Q: The target is an Rrf2 family transcriptional regulator from Actinomycetes, and the binder is a 63-residue minibinder.

Target: MSVSSRSAVAIHALTMLGRWHGHSLTSAEIAESLASNPVLVRRILGSLRDAGLVSSTEGRNGGWSLSRPAREITLNDAYTAVETGPVLSRHPHPPSAACEVGRHMQRLLEVEFREAEQAMKERLNRTTIAFLVGQIPTGGHEA

Starting design: SYRSHIEAFAEMLRRLLARNRRSMREAAKLGSKGKTRREQIGDAAFDLFLQQLLAEPEQKLQQ

Here is the predicted structure of the unmutated complex.
């Protein structure tokens, strides 16, 4: 239901795969780390694969890994991979005002929403999965 | 170990949110010499996006 839930799972999964670069992680390991529904996680991983961001291998030692270096995957790549549904709800709420003023305000709001979404996508495109991985606290106890 | 990762992920998001908010405050001090309107809108949208991302792991950590 929530658009942010799909993005949250996608970005968390990509960050985990980037953090454990060089390892294949199973859907179960990813779902456990995300504390999330394994069915949803598998669906999101499929969407990321269709967008060319992750790949899977079969077999006992199979799992998921990034298809591109984490430095080449942006938050916008993740967002668009999982948030590209059909635009279903363009119906205005009932026009309580007759009329010309109500329709004009809706056109103005649609322009502002489109501009805001585009500005958001541009901002998301400046942040990579590698940057997020680099921001994860290490704990400071490693040898 | 996977619980350790979700905790670290949530902390990373909190730090990124704080960093973005500091950046927005510093740009505001510069007025017209700071960020463009489009950049300001993008930063504000990014703040909301990060808040939404953070809500999931924080909720799960409380359970």
């Amino acid at each position: 239901m929530s658009v942010s839930s799909r993005s949250a799972v996608a970005i968390h999964a990509l960050t985990m795969l980037g953090r454990w670069h060089g390892h294949s992680l199973t859907s179960a390991e990813i779902a456990e780390s995300l504390a999330s529904n394994p069915v949803l996680v598998r669906r999101i991983l499929g969407s990321l694969r269709d967008a060319g961001l992750v790949s899977s291998t079969e077999g006992r030692n199979g799992g998921w890994s990034l298809s591109r270096p984490a430095r080449e995957i942006t938050l916008n790549d993740a967002y668009t991979a999982v948030e590209t549904g059909p635009v279903l709800s363009r119906h205005p709420h009932p026009p309580s005002a007759a009329c010309e003023v109500g329709r004009h305000m809706q056109r103005l709001l649609e322009v502002e929403f489109r501009e805001a979404e585009q500005a958001m996508k541009e901002r998301l495109n400046r942040t990579t999965i590698a940057f997020l991985v680099g921001q994860i606290p290490t704990g400071g106890h490693e040898a | 170990s996977y619980r350790s990762h979700i905790e670290a992920f949530a902390e990373m998001l909190r730090r990124l949110l704080a960093r973005n908010r500091r950046s927005m405050r510093e740009a505001a001090k510069l007025g017209s010499k700071g960020k463009t309107r489009r950049e300001q809108i993008g930063d504000a949208a990014f703040d909301l996006f990060l808040q939404q991302l953070l809500a999931e792991p924080e909720q799960k950590l409380q359970q």

How does the starting design sit?

A: All structures and binding outcomes here are computed predictions, not measured results. The binder's first helix lays F9 against target I11, H12 and T15, and M12 against target L132, Q135 and I136. Its second helix sets F46 and F49 around target L124, while R38 and D43 form salt bridges with target E122 and R123. This is the first template, the design that each variant is built on and compared with.

Q: What about F9L, A45S, F46K and F49I together?

A: Binder F9 lies on target I11, H12 and T15, A45 on M120, F46 on L75, R123 and L124, and F49 on S7, I11, Y79 and L124. The calculation strongly disfavors the variant and cannot place it reliably. Removing three aromatic rings and putting lysine near target R123 probably spoils the hydrophobic fit, though no mutation is isolated.

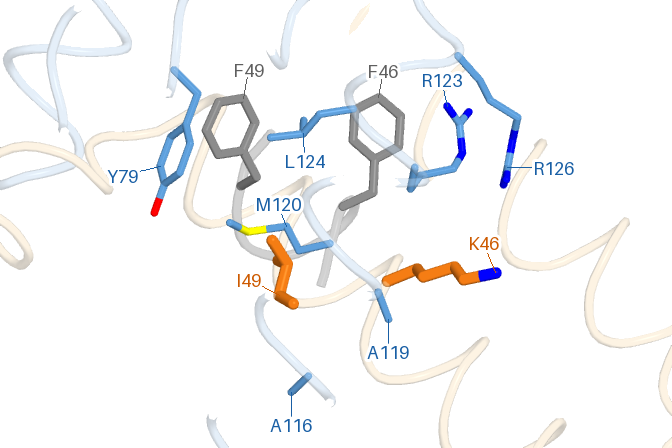
F49I and F46K are overlaid on the earlier pose near target Y79, R123 and L124, with old side chains gray, new ones orange and target residues blue. Throughout, dashed lines are the polar contacts of just the one model drawn; the text goes by what most predictions agree on, which may be fewer bonds.

Q: And P57Y?

A: Binder P57, in the second helix, has no lasting target contact. The variant is predicted to bind better and becomes the template. Y57 hydrogen-bonds to target H12 and rests against H12 and L34, while binder H5 shifts to target S33. These contacts may help, but so may simply removing a proline, which disrupts helical hydrogen bonding.

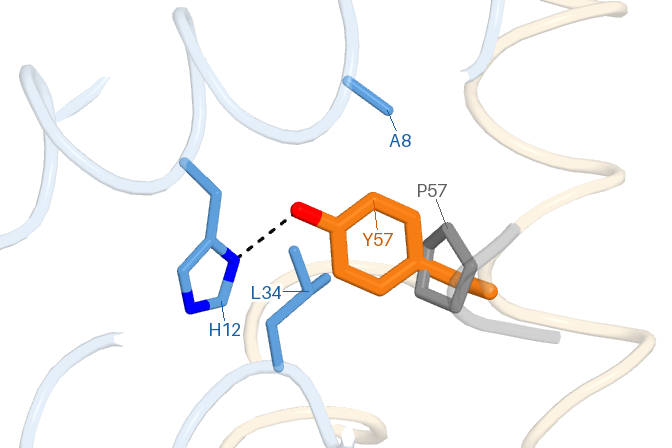
P57Y is shown with target A8, H12 and L34.

Q: How do M12Y, A45G, E56I and K60G fare?

A: Binder M12 touches target L132, Q135 and I136, and A45 touches M120. E56 now hydrogen-bonds to target S4 and S5, and K60 to the A35 backbone. This set is computed to be highly unfavorable. Y12 keeps only Q135, G45 hardly reaches M120, I56 makes no hydrogen bonds, and G60 loses contact. Thinner packing, lost polar bonds and helix-loosening glycines could all contribute.

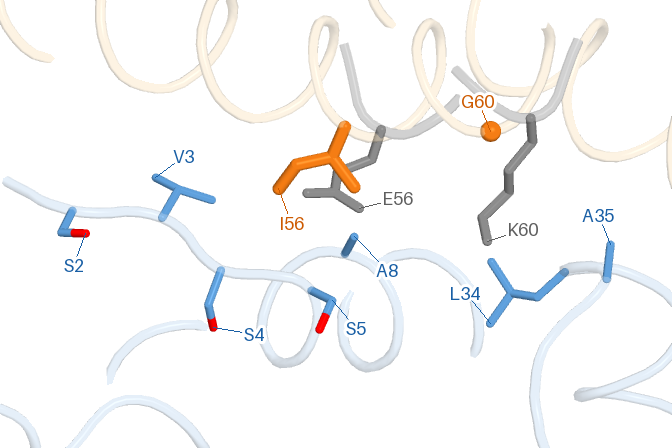
E56I and K60G appear with target S4, S5, L34 and A35.

Q: What does Y2R do?

A: Binder Y2, early in the first helix, leans on target S33 and A35. Predicted binding is about the same. Arginine touches target E32 and A35, apparently an even trade, and the template stays.

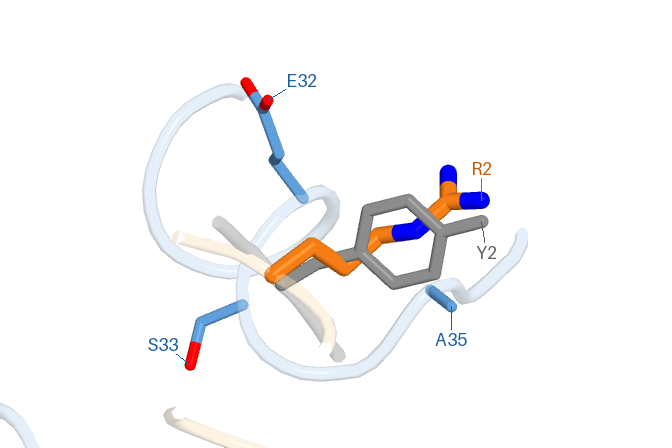
Y2R is shown beside target E32, S33 and A35.

Q: What about H5D, K29A, F46Y and Y57A?

A: Binder H5 bonds to target S33, F46 lies on L75, R123 and L124, and Y57 meets H12 and L34; K29 has no regular partner. The calculation has no real preference, so the template stands. D5 keeps the bond, Y46 keeps R123 and L124, and neither alanine engages the target. Unless other mutations compensate, losing proline at 57 may matter more than gaining tyrosine.

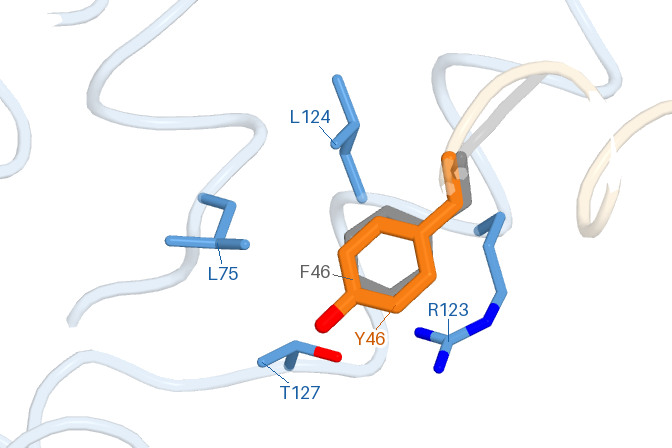
F46Y appears among target L75, R123, L124 and T127.

Q: And H5N, E11T, T36S and Y57A?

A: Binder H5 and Y57 sit as before, E11 touches target P137, and loop residue T36 has no stable contact. The combination is computed to be roughly neutral and is not kept. N5 only brushes the target, T11 retains P137, and S36 and A57 are unengaged. The hydrogen bonds from positions 5 and 57 seem dispensable.

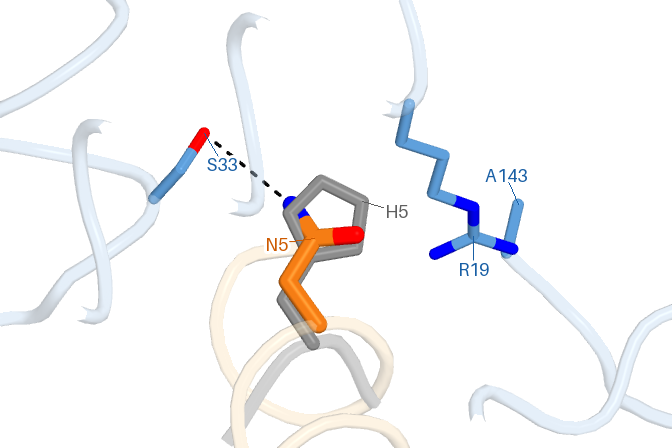
H5N is shown with target R19, S33 and A143.

Q: What happens with F9Y, M12F, G42E and E56K?

A: Binder F9 contacts target H12, T15, M16 and I136, with binder M12 nearby on L132, Q135 and I136. G42 skims target A119, M120 and R123, and E56 bonds to S4 and S5. The variant is predicted to bind far worse. No dependable pose emerges, so crowding at 12 or 42 and charge reversal at 56 are only possible causes.

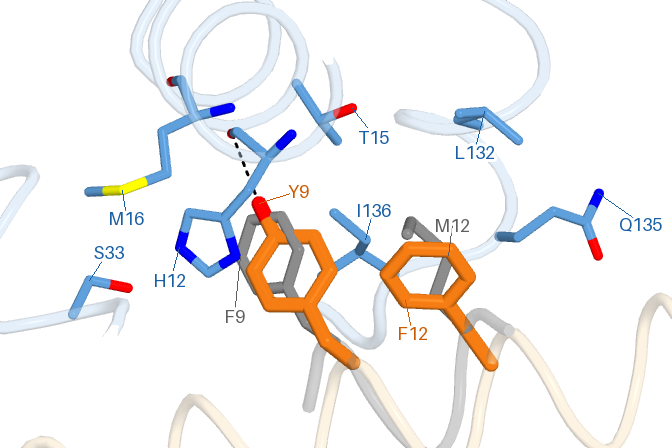
F9Y and M12F appear with target H12, T15, L132 and I136.

Q: How about Y2R, S4A, L13Y and A44M?

A: Of these binder residues, only Y2 consistently touches the target, at S33 and A35. The calculation favors this variant, and all four mutations enter the template. R2 forms a salt bridge with target E32 and bonds to its backbone, Y13 grazes target I11, and A4 and M44 make no lasting contact. The charge pair may help, as may better helix formation, but Y2R alone is computed to be neutral, so no single mutation earns the credit.

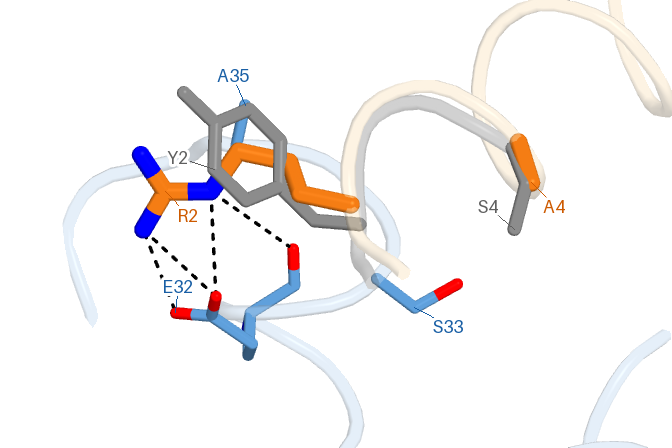
Y2R and S4A are shown with target E32, S33 and A35.

Q: What about E11F, R15L, G42I and A45V?

A: Binder E11 and R15 touch target P137, and R15 bonds to the Q135 backbone. G42 skims the target helix where A45 meets M120. These mutations are computed to be unfavorable. F11 keeps P137, but L15 loses the bond. I42 and V45 add packing around target A119, yet binder I41 loses its own and D43 loses its salt bridge. Bulk at 42 may displace its neighbors.

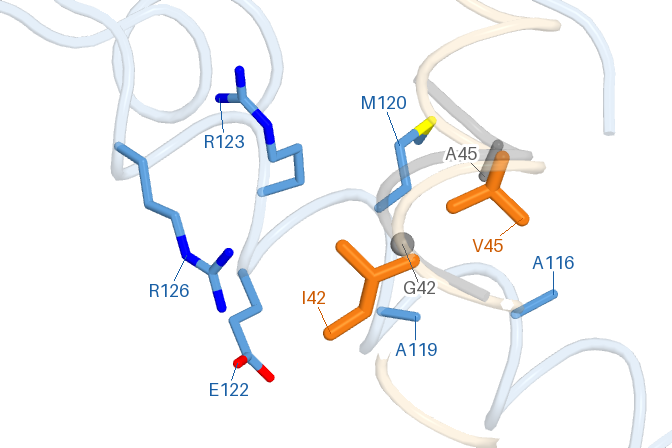
G42I and A45V appear against target A119, M120, E122 and R123.

Q: And R19F?

A: Binder R19, in the first helix, lies against target F131. Predicted binding hardly changes, and arginine stays. Phenylalanine meets the same ring, suggesting that either side chain offers adequate surface.

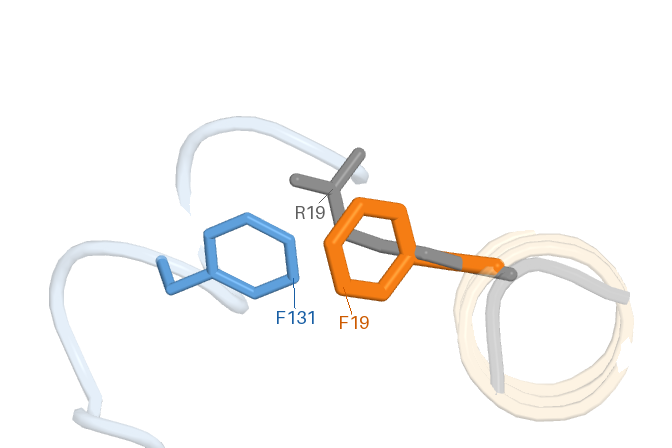
R19F is shown beside target F131.

Q: What does E56T do?

A: Binder E56 bonds to target S4 and S5 and contacts A8. The calculation rates the variant level with the template, which is retained. The shorter threonine only brushes S4 and A8, so those hydrogen bonds probably add little, perhaps because water competes for them.

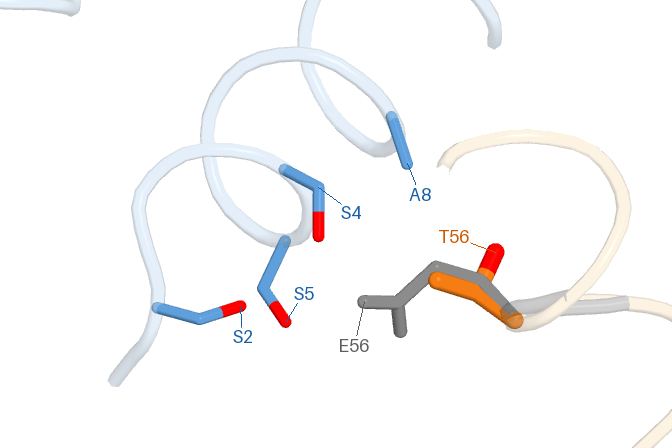
E56T appears with target S2, S4, S5 and A8.

Q: How about E11Q?

A: Binder E11 rests on target P137. The mutation is computed to be essentially neutral and is not adopted. Glutamine keeps the contact, which evidently needs no charge.

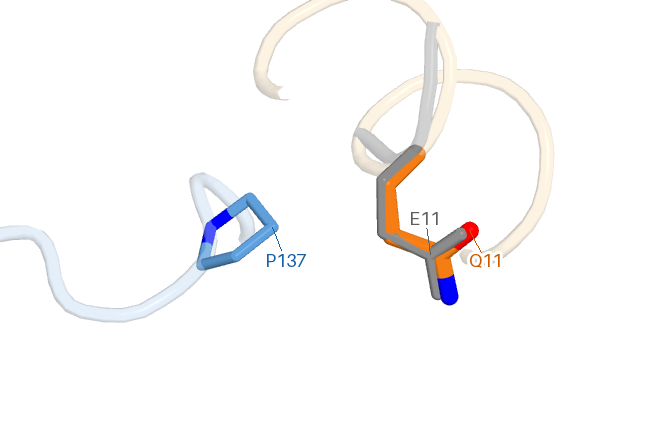
E11Q is shown next to target P137.

Q: And H5D alone?

A: Binder H5 touches and hydrogen-bonds to target S33. The variant is predicted to bind about equally well, so histidine remains. Aspartate preserves both interactions, presumably because it too can accept a hydrogen bond.

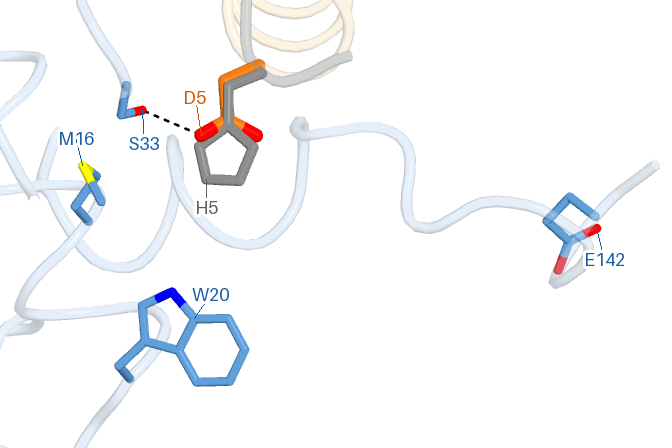
H5D appears with target M16, W20 and S33.

Q: What about F9Y alone?

A: Binder F9 sits on target H12, T15 and M16. The calculation neither favors nor disfavors the mutation, leaving the template unchanged. Tyrosine keeps H12 and T15 and exchanges M16 for I136. The site seems to accept either ring, which points to the other mutations in the earlier variant containing F9Y.

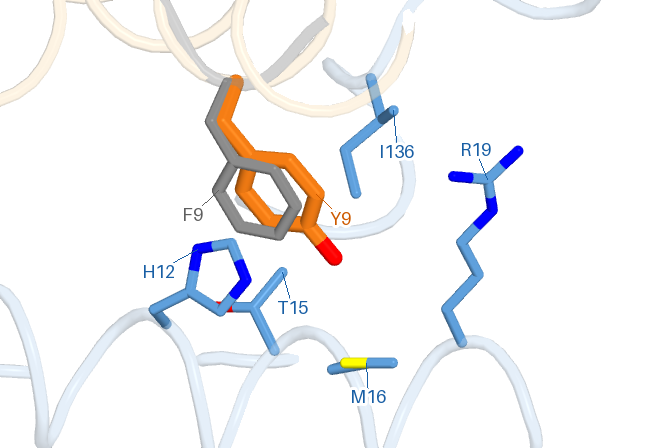
F9Y is shown among target H12, T15, M16 and I136.

Q: How do N20L, I41L, G42P and D43I fare?

A: Binder N20 and G42 lightly touch target R123, D43 forms a salt bridge with it, and I41 covers target A116 and A119. The variant is predicted to bind worse. L41 retains its partners and P42 meets A119, but L20 and I43 have no lasting contact. The lost salt bridge and a proline within the helix are both plausible causes.

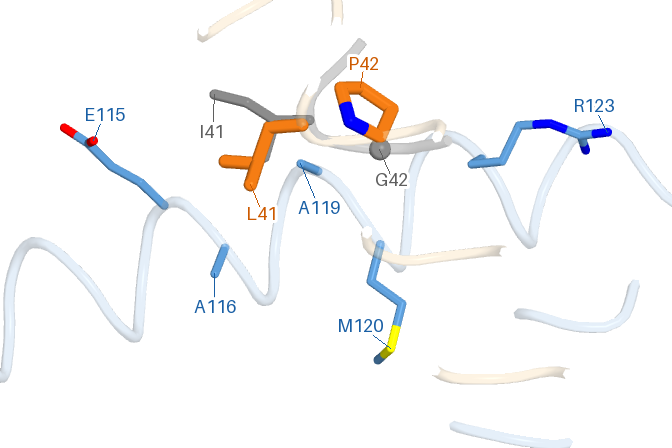
I41L and G42P appear with target A116, A119 and R123.

Q: And H5N, A45L, F46Y and Q52A?

A: Binder H5 bonds to target S33, A45 touches M120, F46 lies on L75, R123 and L124, and Q52 grazes S4. Computed binding is much the same, and the template holds. N5 and A52 make only glancing contact, L45 also reaches target A116, and Y46 keeps its partners. There appears to be room at 45, with no clear reward for filling it.

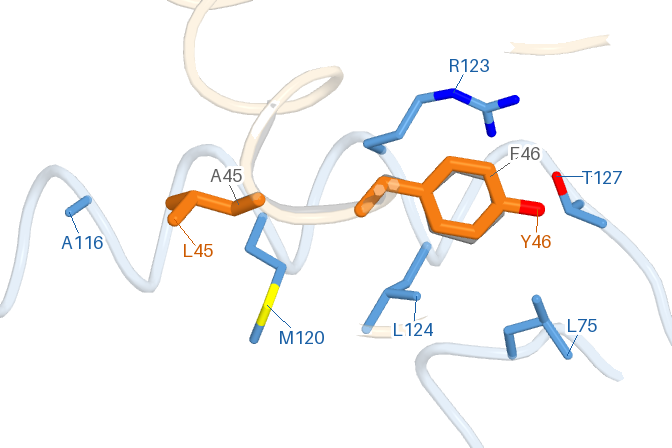
F46Y and A45L are shown with target L75, A116, M120 and L124.

Q: Which design comes out best overall?

A: The one carrying Y2R, S4A, L13Y, A44M and P57Y, which is predicted to bind far better than the start and has a confidently modelled interface.

Final design: SRRAHIEAFAEMYRRLLARNRRSMREAAKLGSKGKTRREQIGDMAFDLFLQQLLAEYEQKLQQ

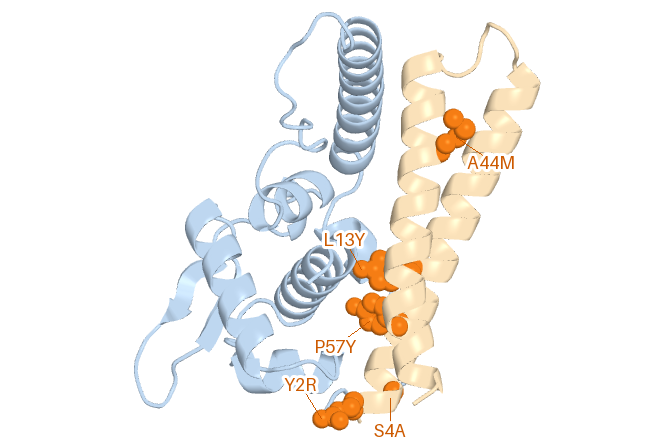
The final complex shows the target in pale blue, the binder in pale orange and side chains that differ from the start as orange spheres.

Q: What does this target want from a binder?

A: The predictions favor two intact helices with hydrophobic faces. On the first, that means an aromatic ring at 9 against target H12 and T15, with binder M12 and L16 near target L132. On the second, it means phenylalanine or tyrosine at 46 beside target L124, and binder F49 against target I11 and Y79.

Around that core, the favored design pairs binder R2, R38 and D43 with target E32, E122 and R123, respectively. It keeps glycine at 42, close to the target helix, and replaces proline at 57. Binder positions 5, 11 and 19 accept alternatives, and 56 accepts threonine.

The calculation disfavors variants that strip the aromatic rings, put a ring at 12, replace G42, lose the D43 salt bridge or add glycines to the second helix. Each of those warnings comes from mutations made together, so the individual costs remain uncertain.